Designing a small binder for an anti-sigma B factor antagonist

How can a small protein cover a greasy patch without stranding the charges around it? That was the problem posed by the anti-sigma B factor antagonist from Sanguibacter, whose site mixed aromatic and aliphatic side chains with arginines, aspartates and a serine. All structures and binding effects described here were computed, not measured.

Target sequence: MGNAEVGAFALDDKNESRWILTGEIDISVHEKFREVWSVDRRSATPVDVDMSDVTFIDSSGLRILYDARRATPEDEVPTLTNVPERVRWIIDVTGLTEMFRLVPAAPES

Starting binder, 82 residues: PSLRELVESMDDFSPDSFEEFLELLAEEFEKAGKNLEKPAEIFREAARLIEEYFERSGEPESEDLFDIKMAVADVFLRYVNQ

Modelled complex:
């Protein structure tokens, strides 16, 4: 049963290269992600993952980030936007930092 | 035994060997407590040992390496997220 704390994955309505993660990103979110984004699907532009509302991430959630790298053109670098401090630490410790460009939300984009 | 000693004594990364490795890893996290720097050091050492094993085995880019590292990350994240 869903509630306000349930994690979610969605594509931005106006830009499917922008992935939106919210809440607790676990295996249930990864399952929903795979229903929306097939394993062979690629993005024409670098994927940007908005993580501003993420409160928790486990190894299943890290696999979504790895897939953002795989979906991004090989000569480009995907972006993780507004990564909370705790989640940033997890990404750093688990070794995913070099696969992404991490940015705060920038009003001047 | 240490994580290094266990990995160095393994003939292969069988399911039983991997379970023993994960059990030892969980014990190391319990000893480290909630100081986040210590668990991070333990995780990085475990990941390095796994990478060294696959390099010795001639399979440094094996899909199994990625899956095993993610299982190790799961143990680490369950510990630090509690």
């Amino acid at each position: 049963m869903g509630n306000a704390e349930v994690g979610a994955f969605a594509l931005d309505d106006k830009n499917e290269s922008r992935w939106i993660l919210t809440g607790e990103i676990d295996i249930s979110v990864h399952e929903k992600f795979r229903e929306v984004w097939s394993v062979d699907r690629r993005s024409a532009t670098p994927v940007d993952v908005d993580m501003s509302d993420v409160t928790f991430i486990d190894s299943s959630g890290l696999r979504i980030l790895y897939d953002a790298r795989r979906a991004t053109p090989e000569d480009e670098v995907p972006t993780l936007t507004n990564v909370p401090e705790r989640v940033r630490w997890i990404i750093d410790v688990t070794g995913l930092t070099e696969m992404f460009r991490l940015v705060p939300a920038a009003p001047e984009s | 035994p240490s994580l290094r000693e266990l990995v160095e004594s393994m003939d292969d990364f069988s399911p039983d060997s991997f379970e023993e490795f994960l059990e030892l890893l969980a014990e190391e996290f319990e000893k480290a407590g909630k100081n986040l720097e210590k668990p991070a050091e333990i995780f990085r050492e475990a990941a390095r040992l796994i990478e060294e094993y696959f390099e010795r085995s001639g399979e440094p880019e094996s899909e199994d390496l990625f899956d095993i590292k993610m299982a190790v990350a799961d143990v680490f994240l369950r510990y630090v997220n509690q």

The binder faced the target mainly with its third and fourth helices. Each step applied several swaps to the reference, the best binder up to that point.

Step 1. Swapping S to P at position 62, Y to S at position 79 and N to Q at position 81 was predicted to diminish binding. Of these, only N81 had held steady contacts, lying against target F56 and hydrogen bonding to target R86. The variant could not be placed reliably, leaving the cause open.

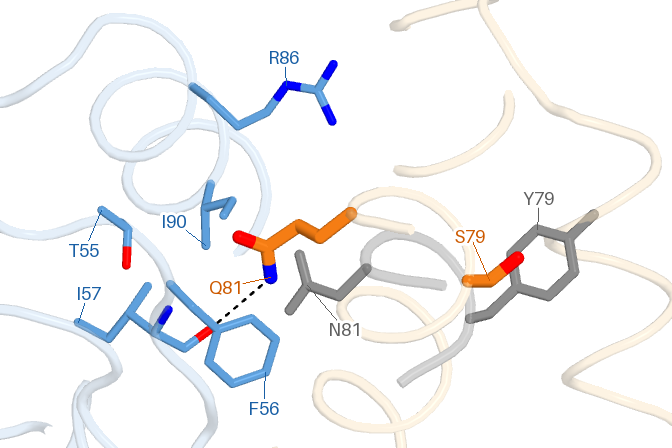
N to Q at position 81 and Y to S at position 79 near target F56, I57 and R86, with old side chains gray, new ones orange and target residues blue. Each close-up shows one of several predicted models, with close polar atoms joined by dashes; a bond that most other predictions lack is treated as absent in the text.

Step 2. With F to M at position 43, F to W at position 66, M to A at position 70 and D to S at position 74, the modelled interface deteriorated. The original residues had covered target V93, T94, R63 and Y66 and hydrogen bonded to target S59. Reshaping so much at once may explain why no dependable pose emerged.

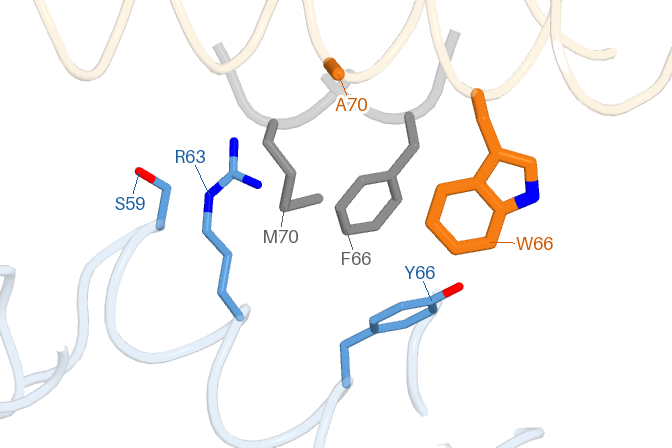
F to W at position 66 and M to A at position 70, overlaid near target S59, R63 and Y66.

Step 3. The swaps F to L at position 18, K to R at position 31, F to Y at position 43 and I to V at position 68 left predicted binding about level, and the reference stayed. Y43 kept contact with target T94 but lost V93. The other positions made no lasting contact.

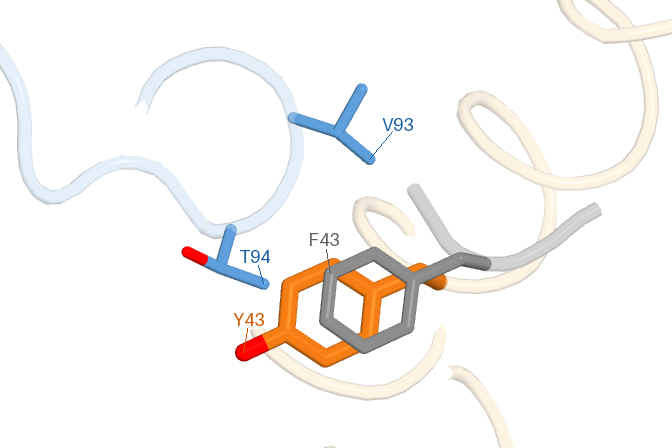
F to Y at position 43 beside target V93 and T94.

Step 4. Together, F to A at position 66 and A to Q at position 73 were predicted to diminish binding, leaving the pose uncertain. Alanine lacked the ring that had rested on target R63 and Y66, while glutamine may have crowded a spot where A73 just brushed target T94.

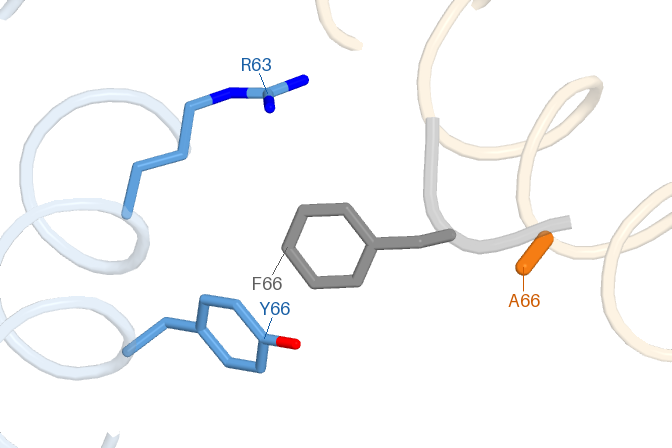
F to A at position 66, overlaid beside target R63 and Y66.

Step 5. The modelled interface deteriorated after F to M at position 66, D to E at position 67, L to M at position 77 and V to I at position 80. Though conservative, these swaps altered the D67 salt bridge to target R63 and contacts with target Y66, W89 and I90. No clear pose formed, suggesting that shape mattered alongside chemistry.

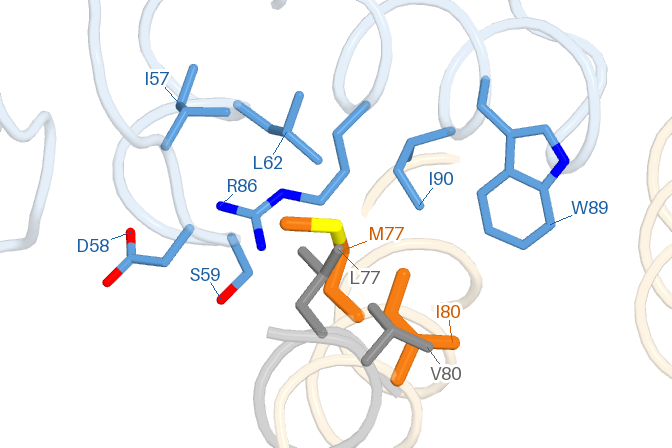
L to M at position 77 and V to I at position 80 near target D58, R86, W89 and I90.

Step 6. With L to E at position 36 and F to W at position 76, the modelled interface improved, and this became the reference. E36 kept leucine's contact with target W89 and added a salt bridge to target R86. The larger ring of W76 reached beyond target W89 and V93 to I90 and T94. Either gain could have helped.

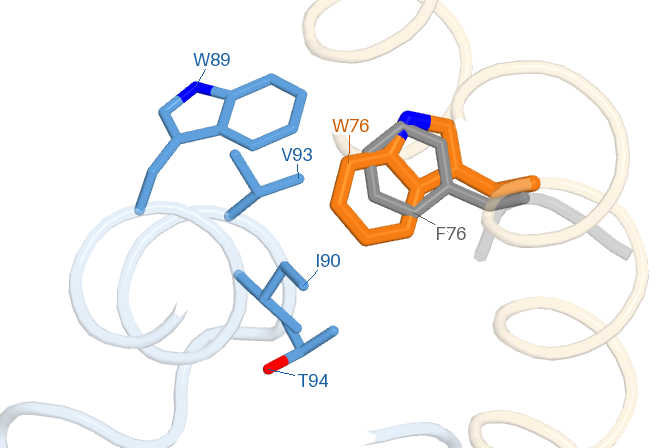
F to W at position 76 against target W89, I90, V93 and T94.

Step 7. Combining E to N at position 36, F to Q at position 66, A to V at position 73 and L to F at position 77 was predicted to diminish binding sharply. No trustworthy pose remained. Neutral asparagine could not form the salt bridge to target R86, and phenylalanine may have overfilled leucine's place by target D58 and I90.

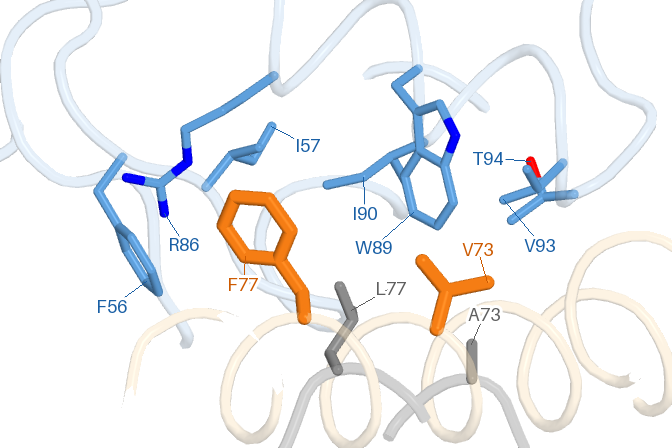
L to F at position 77 and A to V at position 73 near target F56, I90 and T94.

Step 8. After F to Q at position 66, V to I at position 80 and N to I at position 81, the modelled interface deteriorated badly. Placement was unresolved, but the swaps removed both the ring against target Y66 and the amide that had hydrogen bonded to target R86.

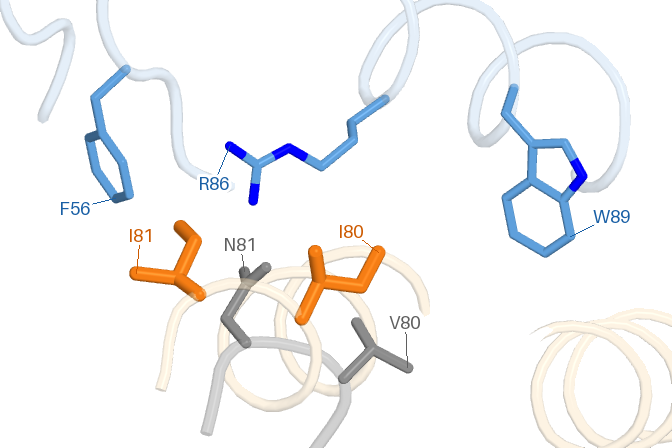
V to I at position 80 and N to I at position 81 near target F56, R86 and W89.

Step 9. Pairing S to G at position 9 with M to N at position 70 was predicted to diminish binding greatly, with no settled pose. M70 had lain against target S59, L62 and R63. S9 had no steady contact, but glycine can loosen a helix, so either swap could have been responsible.

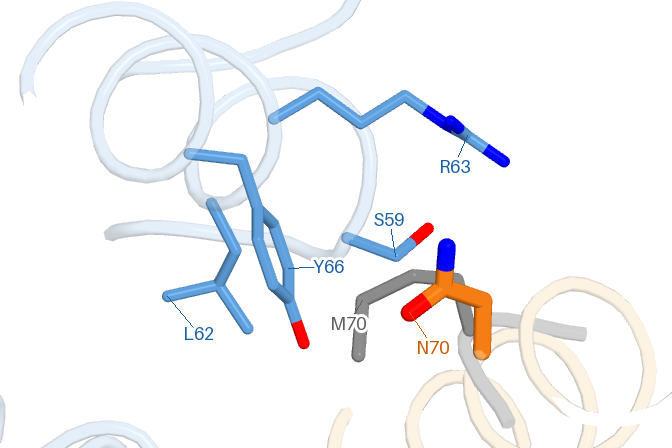
M to N at position 70 near target S59, L62 and R63.

Step 10. The modelled interface deteriorated severely with R to N at position 44, D to Y at position 74, V to Q at position 80 and N to V at position 81. The old residues had engaged target V93, S59, W89, F56 and R86. Without a credible new pose, the loss could not be localized.

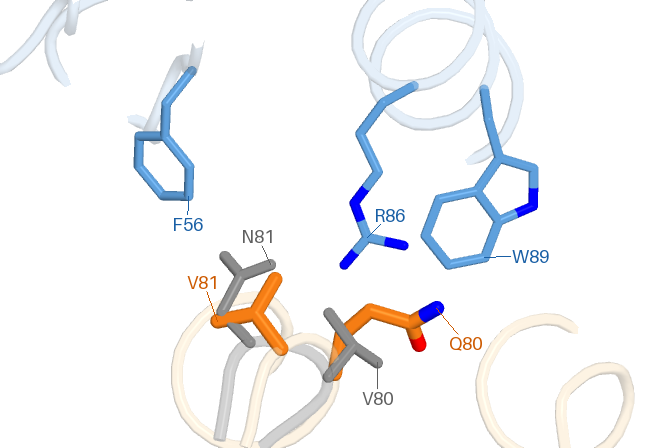
N to V at position 81 and V to Q at position 80, overlaid near target F56, R86 and W89.

Step 11. The swaps P to S at position 1, F to Y at position 43 and M to N at position 70 were predicted to boost binding greatly, giving a new reference. N70 traded methionine's broader contact for a hydrogen bond to the backbone of target S59. Y43 covered target V93 and T94, and S1 made no steady contact. Since Y43 and N70 had appeared in steps 3 and 9 without a gain, their value apparently depended on the surrounding sequence.

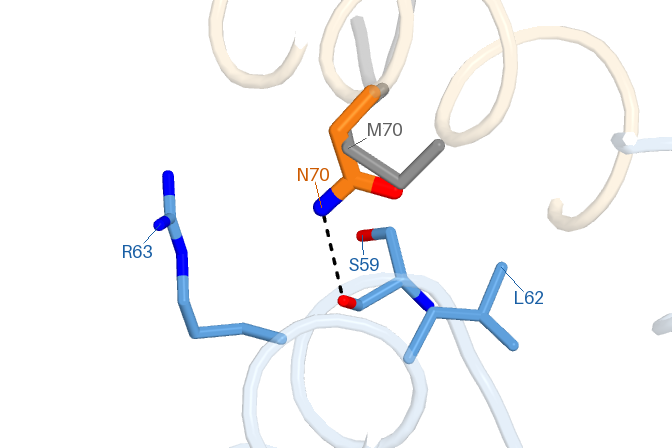
M to N at position 70 beside target S59, L62 and R63.

Step 12. With E to A at position 36, E to D at position 37, D to G at position 74 and L to N at position 77, the modelled interface deteriorated steeply and the pose became doubtful. Plausible costs included losing the charge paired with target R86, putting glycine in a helix and offering target I90 a polar neighbour.

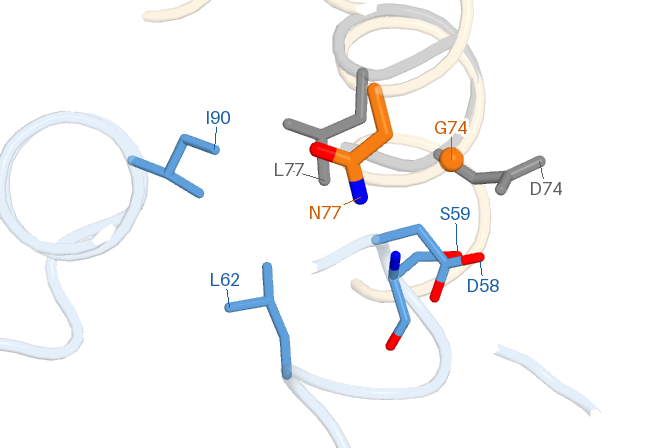
L to N at position 77 and D to G at position 74, overlaid near target D58, S59 and I90.

Step 13. Swapping E to L at position 36 and D to Y at position 74 was predicted to diminish binding heavily. The binder found no convincing position. Leucine gave up the salt bridge to target R86, and tyrosine may have been too bulky beside target S59.

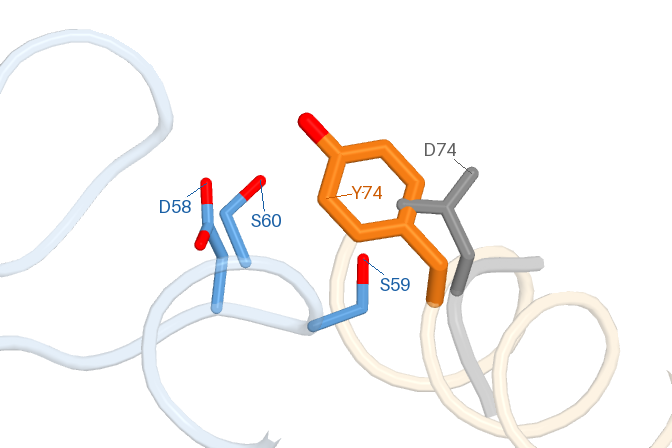
D to Y at position 74, overlaid near target D58, S59 and S60.

Step 14. The modelled interface deteriorated markedly with E to L at position 36, D to S at position 74 and W to F at position 76. L36 held neither target R86 nor W89, S74 only grazed target S59, and F76 fell short of target I90. Two swaps undid step 6, supporting that pair's value without separating their roles.

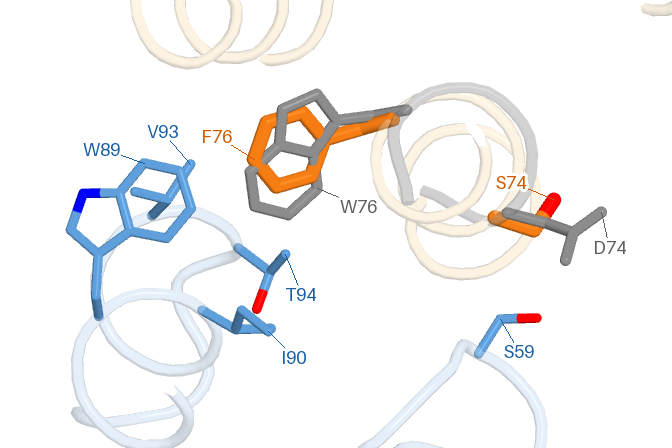
W to F at position 76 and D to S at position 74 near target S59, W89, I90 and V93.

Step 15. A set of A to E at position 26, E to L at position 59, D to A at position 74 and N to Q at position 81 was predicted to boost binding and became the reference. Q81 stayed against target F56, but its longer side chain hydrogen bonded to the backbone of target I57 instead of to R86. A74 gave up the hydrogen bond to target S59, which was evidently dispensable here. Binder E26 and L59 made no stable contacts.

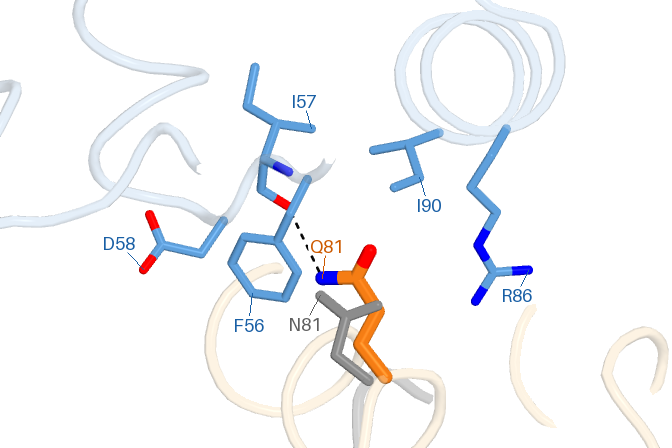
N to Q at position 81 near target F56, I57 and R86.

Step 16. Following N to D at position 35, S to P at position 62 and I to V at position 68, the modelled interface deteriorated drastically and lacked a reliable pose. Contacts explained little, as only binder S62 had even skimmed target Y66. Proline, also present in step 1, may have distorted the loop before the fourth helix.

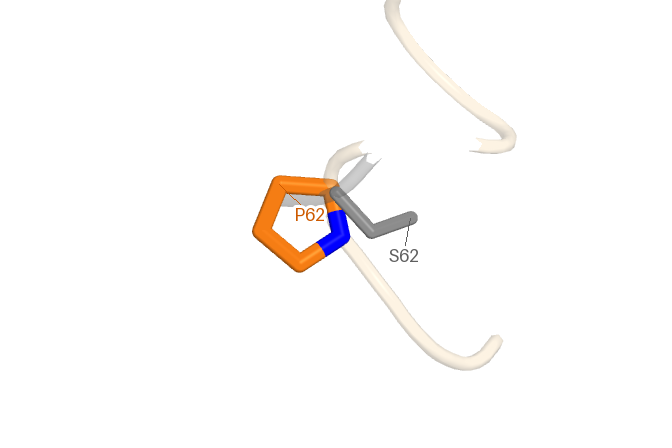
S to P at position 62, overlaid, with no target residue near enough to draw.

Step 17. Swapping E to Q at position 36 and L to Y at position 77 was predicted to diminish binding substantially, leaving placement unclear. Glutamine kept the shape but not the charge that had paired with target R86. Tyrosine may have fitted poorly where leucine met target D58 and I90.

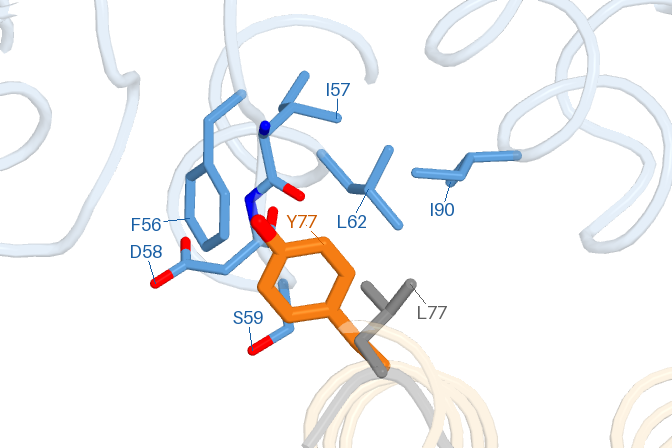
L to Y at position 77, overlaid near target F56, D58 and I90.

The best design was the one from step 15, carrying the swaps of steps 6, 11 and 15. Its interface was confidently modelled and its predicted binding far better than at the start.

Final binder: SSLRELVESMDDFSPDSFEEFLELLEEEFEKAGKNEEKPAEIYREAARLIEEYFERSGLPESEDLFDIKNAVAAVWLRYVQQ

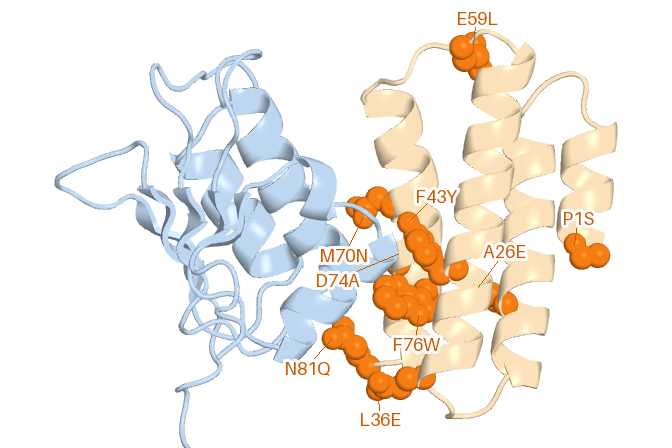
The final complex, with the target pale blue, the binder pale orange and changed side chains as orange spheres.

Although no swap was tested alone, the predictions favored broad aromatic cover for target W89, I90, V93 and T94, supplied by binder W76 and Y43 with A40 and R44 alongside. They also favored keeping binder F66 against target R63 and Y66, and L77 against target D58 and I90.

Around these, the favored design paired acids with the target's arginines: binder E36 with R86, binder D67 with R63, and binder E63 with R63 and R70, despite sitting near the like charge of target D67. The amides of binder N70 and Q81 hydrogen bonded to the target backbone at S59 and I57, while the backbone of binder V80 engaged target R86.

The predictions argued against variants that removed the charge at binder position 36, replaced F66, L77 or V80, put tyrosine at position 74 or placed proline at position 62.